# Shaping a nanobody against a minor tail protein

A proline, presented by a strand of the minor tail protein, formed the hub of this binding site. Its ring met framework and loop residues of the nanobody alike. Nearby lay a helix bearing leucines and an aspartate, and a glycine-rich loop with exposed backbone.

Target sequence: MSELAASLERIVTALEAAGVSATTDARNLNPPCAWVTVADVTTPTLCGGYQVRAAVCLIAGDFGSGQSLGALGELLDKAAEVVTFDEPVKPMTVTPPGVGVALPALVITTTT

Starting nanobody sequence: EVQLVESGGGLVQAGGSLRLSCVASGIDISSHIIAWYRQPPGNERDWVATILGSRLFYADSVKGRFTVSRDNAKNTLYLQMNSLEPEDTATYYCWDFEFDIWGQGTLVTVSS

Computed backbone of the complex, before any changes:
């Protein structure tokens, strides 16, 4: 298992310990849940090191499912206990690989 | 039918202020997650700010200068933009996270 893959799985483990169902495999999404993936491959240093940013995508359901505000608020509160929010949380659409549809998500960026 | 209509855009000098409005119909904005996005000329849409219940989130580039507020009686979301810079020039949109519905946008031009 690569260092990156291991880092993503540690985030999944932390989220599940806080009561957030989480996965790195988009085919295992069972909302309300977190989909954990690589956000960006930007290197933040000039001395040859790099940091990989992970995205924690909080998903309450498909578009138009109702009650997203309450469900996502709960997921946010739990996620905040176990991951650092490197940037302000932003709402966006994500299209997880192999799912084939766009889903509404609140995206947390965290550095591994 | 769910609609979002932005207004309040215009031409303003750097350092000036504008207030944008997003009037919603067909939904109650107090129970939805609504975001402001902007699209600079020749660029992709960028997230600006989000209201999620009583929580407010801002992109780092606008934090301290822009303020979101909501008037539930008018079913209207506002974006107060202060200390405007030429880099704030864009078409501004509001977006309903739940329904994936965008307004038509309002153009803000900041001249130096």

All structures were predicted, and the effect of each replacement was inferred from computation rather than measured. Numbering runs sequentially along each chain, without an antibody scheme. Each candidate was built on the working design, the best so far, and compared with it.

## Tryptophan in place of Phe97

Phe97, in the nanobody's CDR3, nestled among the target's Leu72, Pro91 (the hub proline), Pro104 and Ala105. With tryptophan there, the candidate ranked far lower and yielded no reliable complex. The double ring was probably too large for this hydrophobic pocket.

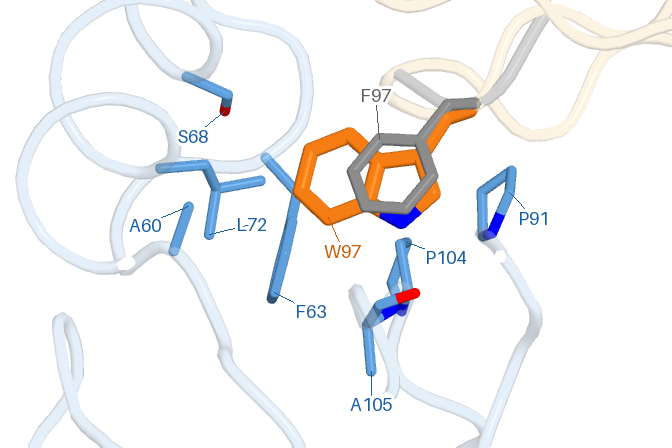
Tryptophan in place of Phe97 near Leu72, Pro91 and Pro104, with the old side chain gray, the new one orange and target residues blue. These views use one predicted model apiece and draw its polar contacts as dashes; a bond that most other predictions lack is treated as absent in the text.

## Methionine in place of Gly53, isoleucine in place of Asp100

Gly53 in CDR2 grazed the target's Leu69, while Asp100 in CDR3 rested on its Phe63. The modelled interaction got weaker. Met53 reached Leu69, and Ile100 lay against the target's Thr93 and Pro104 instead of Phe63. Nanobody Glu98 also lost its backbone pairing with target Gly64, which may have outweighed the added hydrophobic contact.

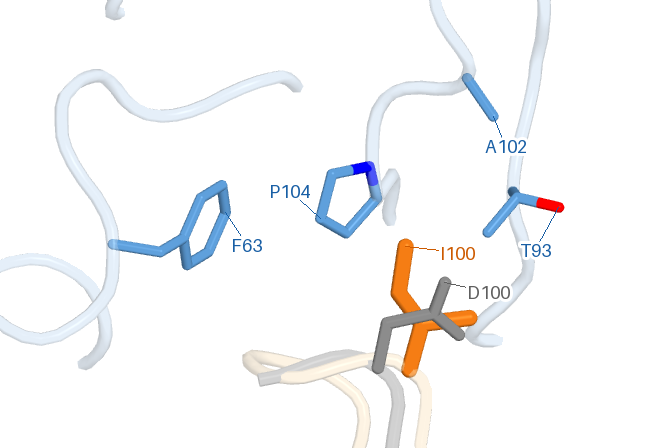
Isoleucine in place of Asp100, with the target's Phe63, Thr93 and Pro104.

## Tryptophan in place of Ile33, threonine in place of Gly53

Ile33 in CDR1 leaned on the target's Leu69, which Gly53 only brushed. This candidate ranked far lower, and its placement was uncertain. Crowding against the helix was plausible, though neither replacement was tested alone.

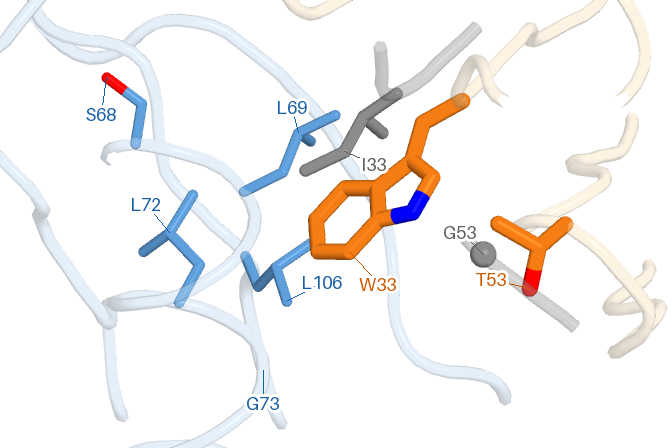
Tryptophan in place of Ile33 and threonine in place of Gly53, near the target's Leu69 and Leu72.

## Tyrosine in place of Phe99, histidine in place of Asp100

These CDR3 neighbours touched the target's Gly64 and Phe63, respectively. The ranking fell steeply. With no dependable model of the complex, the added hydroxyl and the new imidazole ring could not be judged separately.

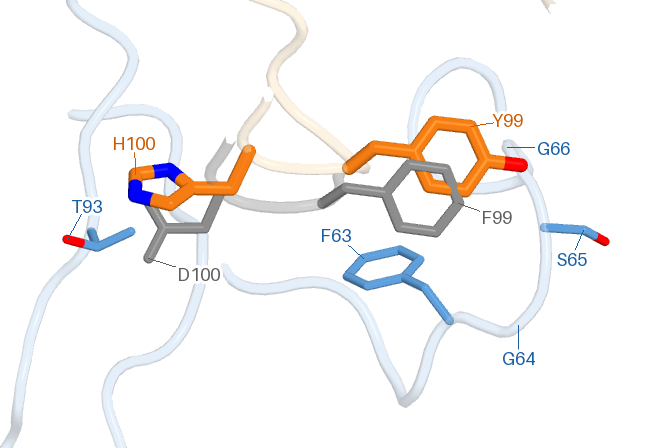
Tyrosine in place of Phe99 and histidine in place of Asp100, beside the target's Phe63 and Gly64.

## Leucine in place of Gly53

Here the nanobody's Gly53, at the fringe of target Leu69, was replaced alone. The candidate ranked lower. Leu53 did settle against Leu69, but nanobody Glu98 lost its contact with target Gly64 and its hydrogen bond to the Ser65 backbone. A side chain here may have nudged the nanobody, loosening its hold elsewhere.

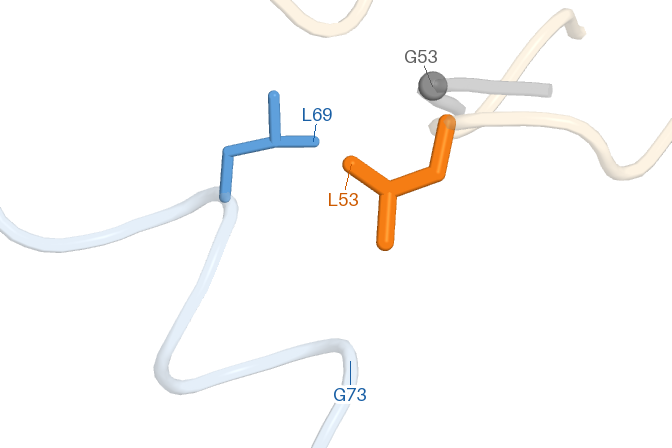
Leucine in place of Gly53, near the target's Leu69 and Gly73.

## Isoleucine in place of Gly53, tryptophan in place of Phe57

In CDR2, Gly53 skimmed the target's Leu69, and Phe57 covered its Leu76 and Val89. The predicted interaction weakened. Ile53 met Leu69 and Trp57 added the target's Pro88, yet nanobody Glu98 lost the same contacts as with Leu53. That repetition suggested position 53 as the source.

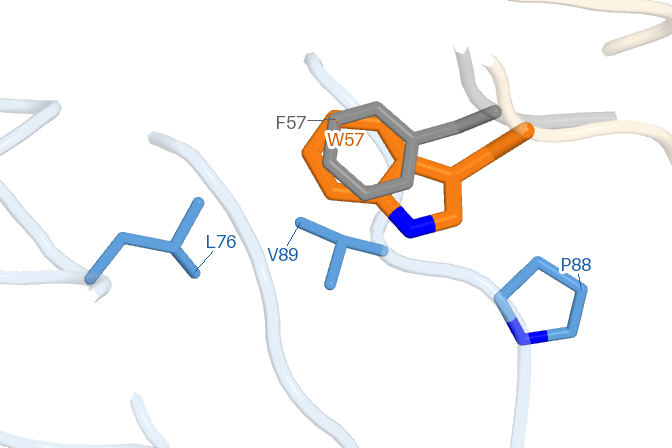
Tryptophan in place of Phe57, with the target's Leu76, Pro88 and Val89.

## Glycine in place of Phe97, serine in place of Asp100

The nanobody's Phe97 filled the pocket beside target Pro91, and its Asp100 adjoined target Phe63. With both shortened, the candidate ranked far lower and had no trustworthy binding geometry. Glycine would empty the pocket and loosen CDR3, a likely cause, although serine may have contributed.

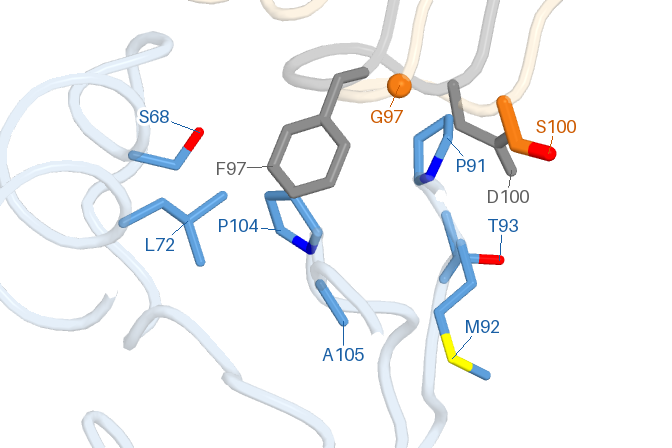
Glycine in place of Phe97 and serine in place of Asp100, near the target's Leu72, Pro91 and Pro104.

## Tryptophan in place of Phe57, isoleucine in place of Tyr58

Nanobody Phe57 lay over the target's Leu76 and Val89, whereas Tyr58 scarcely reached its Pro88. The ranking was essentially unchanged. Trp57 gained Pro88 as nanobody Asp60 lost it, and Ile58 stayed peripheral. This edge apparently had room for a larger ring without rewarding it.

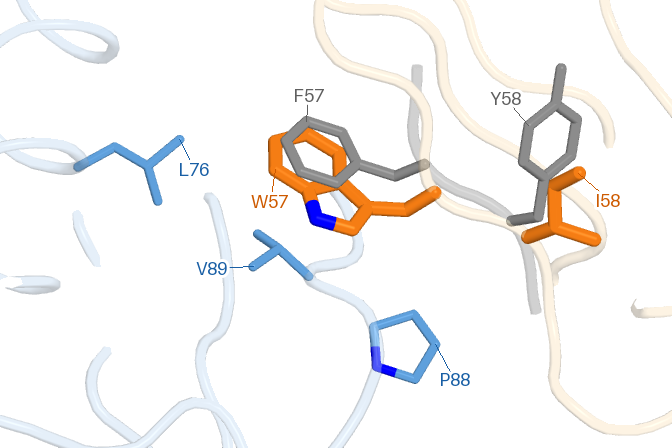
Tryptophan in place of Phe57 and isoleucine in place of Tyr58, by the target's Leu76, Pro88 and Val89.

## Leucine in place of Arg55

Arg55 in CDR2 formed a salt bridge with the target's Asp77. Leucine made the modelled interaction far weaker, leaving no credible docked arrangement. A shorter, uncharged side chain cannot pair with a carboxylate, so the bridge probably helped anchor the nanobody.

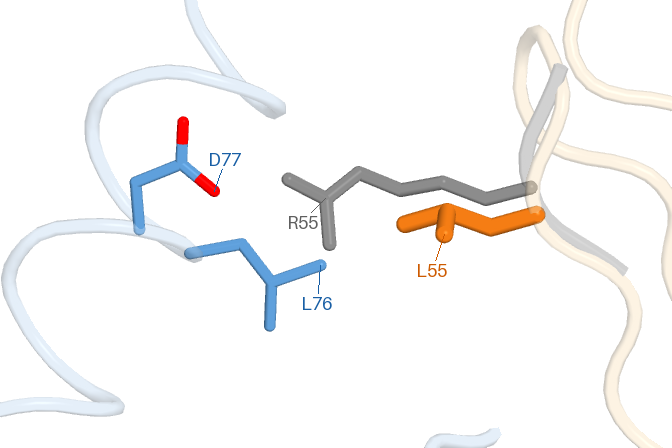
Leucine in place of Arg55, beside the target's Leu76 and Asp77.

## Proline in place of Leu52, leucine in place of Phe57

In CDR2, Leu52 spanned the target's Leu69 and Leu106, and Phe57 sat on its Leu76 and Val89. The pair ranked far lower, without a convincing complex. Proline could have distorted the backbone, and both replacements offered less hydrophobic surface.

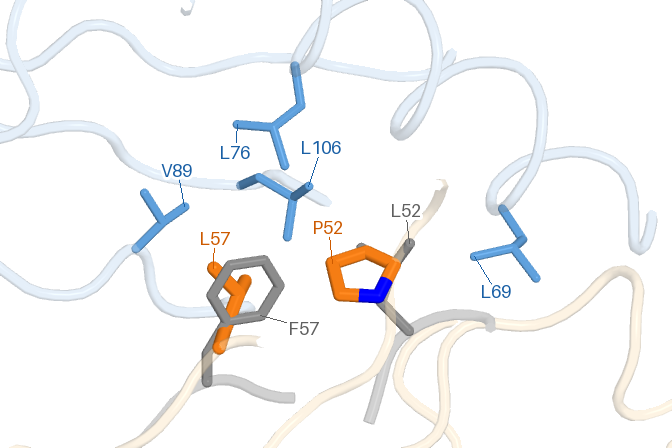
Proline in place of Leu52 and leucine in place of Phe57, with the target's Leu69, Leu76, Val89 and Leu106.

## Glycine in place of Leu52, phenylalanine in place of Trp95

Nanobody Leu52 touched the target's Leu69 and Leu106, while Trp95 in CDR3 stretched along its Pro91, Met92 and Thr93. A large drop in rank followed, and the binding mode was unresolved. Both replacements removed nonpolar bulk, so either might have left a costly gap.

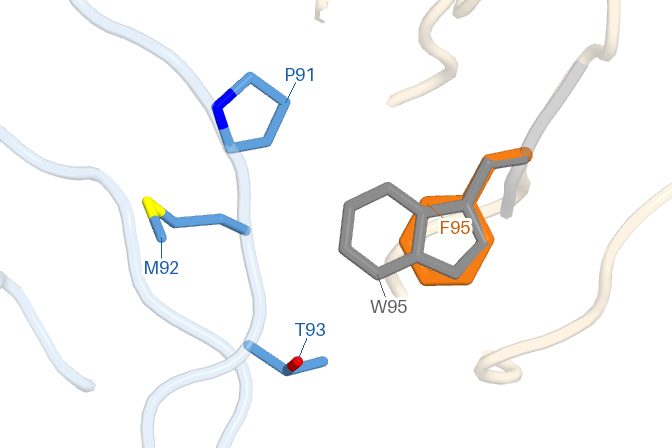
Phenylalanine in place of Trp95, laid onto the earlier design's pose beside the target's Pro91, Met92 and Thr93.

## Leucine in place of Ser31

Ser31 in CDR1 made only glancing contact with the target's Leu69. With leucine, the modelled interaction stayed about the same. The new side chain came little closer, presumably sitting too far out to bury its hydrophobic surface.

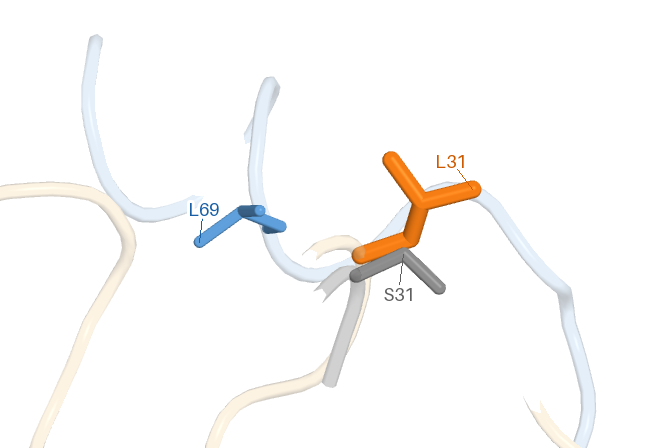
Leucine in place of Ser31, near the target's Leu69.

## Glutamine in place of Ser31, histidine in place of Tyr58

The nanobody's Ser31 and Tyr58 bordered the target's Leu69 and Pro88, respectively. This candidate ranked roughly level with the working design. Both new residues remained marginal, consistent with rim positions that accept polar and nonpolar side chains.

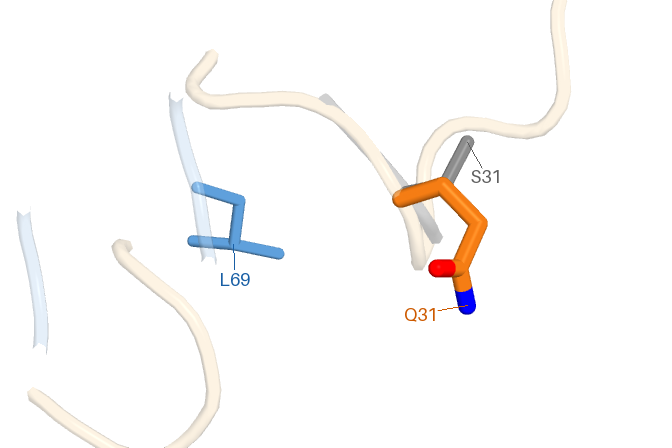
Glutamine in place of Ser31, near the target's Leu69.

## Isoleucine in place of Glu98

Glu98 in CDR3 gripped the target's glycine-rich loop, pairing backbones with Gly64 and hydrogen bonding to Ser68 and the backbone of Ser65 and Gly66. Isoleucine ranked far lower and gave no well-defined complex. Its hydrocarbon side chain accepts no hydrogen bonds, which likely left the loop's amides without a partner.

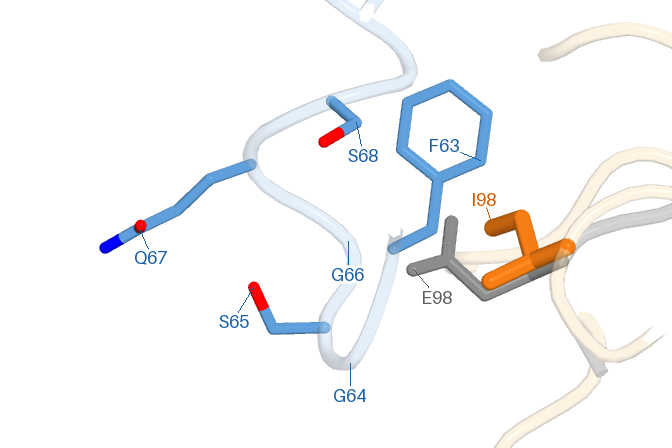
Isoleucine in place of Glu98, against the target's Phe63 through Ser68.

## Isoleucine in place of Leu52, glutamine in place of Glu98

Nanobody Leu52 bridged the target's Leu69 and Leu106, and Glu98 held its glycine-rich loop. The computed interaction became weaker. Ile52 kept only Leu106. Gln98 retained the backbone pairing with target Gly64 and touched Gln67, but lost the other hydrogen bonds. Either loss could have mattered, and an amide is generally a poorer acceptor than a carboxylate.

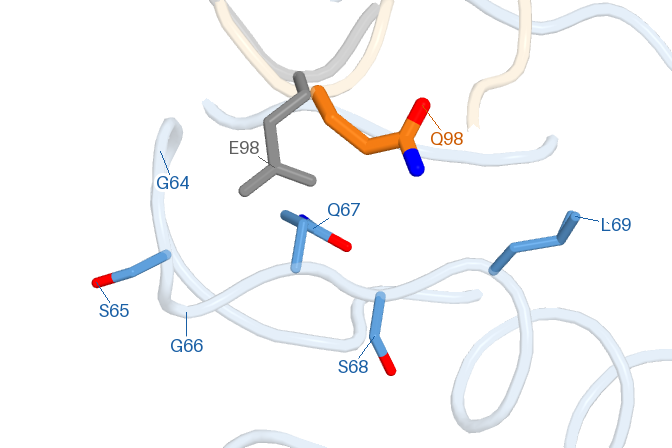
Glutamine in place of Glu98, alongside the target's Gly64 through Leu69.

## Leucine in place of Phe97

Nanobody Phe97 occupied the pocket lined by the target's Leu72, Pro91, Pro104 and Ala105. Leucine ranked higher, making this candidate the working design. Leu97 kept the two prolines, nanobody Ile33 reached Leu72, and Glu98 gained a hydrogen bond to the backbone of target Ser68. A smaller but still hydrophobic residue may have let its neighbours settle closer.

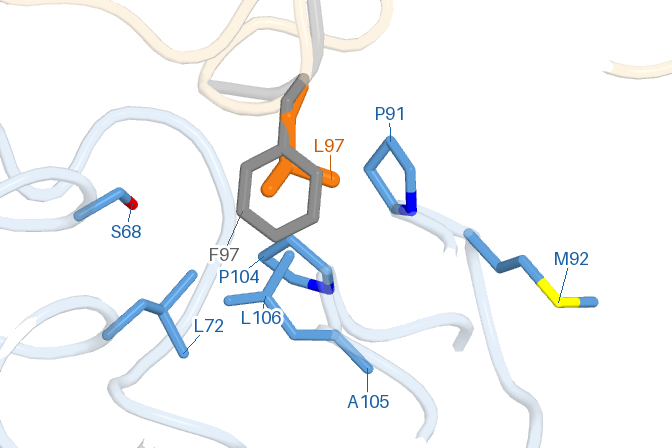
Leucine in place of Phe97, among the target's Leu72, Pro91, Pro104 and Ala105.

## Methionine in place of Leu52, aspartate in place of Glu98

Nanobody Leu52 still contacted the target's Leu69 and Leu106, and Glu98 its loop from Gly64 to Ser68. The modelled interaction got stronger, and both replacements were carried forward. Met52 added the target's Leu72 and Leu76, while Asp98 added a hydrogen bond to the backbone of its Gln67. Flexible methionine plausibly fitted among the leucines, and the shorter acid may have suited the loop, but their contributions were not separated.

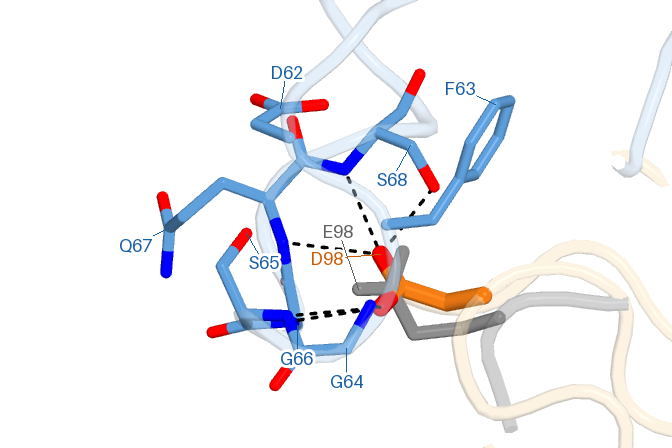
Aspartate in place of Glu98, with the target's Gly64 through Ser68.

## Phenylalanine in place of Leu97, asparagine in place of Asp100

By now nanobody Leu97 touched the target's Phe63, Leu72, Pro91 and Pro104, while Asp100 hardly reached its Thr93 and Pro104. The candidate ranked higher and became the working design. The restored Phe97 gave up Phe63 but added the target's Ala105 and Leu106, and Asn100 took up Phe63. The ring may have fitted better alongside Met52 and Asp98, or neutralizing position 100 may have helped beside a nonpolar surface.

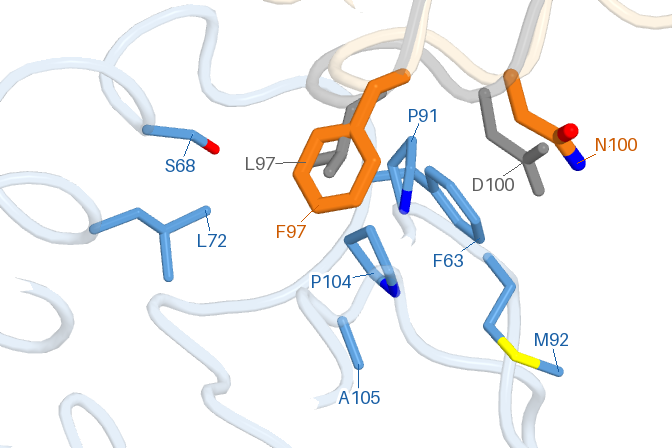
Phenylalanine in place of Leu97 and asparagine in place of Asp100, near the target's Phe63, Leu72, Pro91 and Pro104.

## The resulting design

That last candidate was the best overall, ranking far above the start with a confidently predicted interface. It carried methionine in place of Leu52, aspartate in place of Glu98 and asparagine in place of Asp100.

Final nanobody sequence: EVQLVESGGGLVQAGGSLRLSCVASGIDISSHIIAWYRQPPGNERDWVATIMGSRLFYADSVKGRFTVSRDNAKNTLYLQMNSLEPEDTATYYCWDFDFNIWGQGTLVTVSS

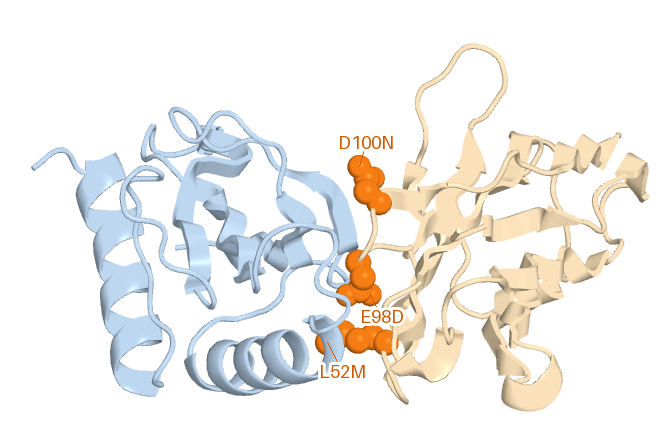
The whole final complex, with the target pale blue, the nanobody pale orange and side chains that differ from the start as orange spheres.

## What this target wants from a binder

The predictions favored a hydrophobic centre held by polar anchors. Around the target's Pro91, the nanobody kept Tyr37, Trp47, Thr50 and Trp95, none of them varied alone. Nanobody position 97 suited phenylalanine or leucine, depending perhaps on its neighbours, and the best design faced the target's leucines with Ile33, Met52 and Phe57. The anchors were Arg55, opposite target Asp77, and a carboxylate at position 98, aspartate in the best design, against the glycine-rich loop. Phe99 and a neutral Asn100 completed that edge, while positions 31 and 58 were permissive.

The predictions disfavored making either anchor hydrophobic, overfilling or emptying the pocket at nanobody position 97, and adding a side chain at Gly53, where extra contact never brought a higher rank.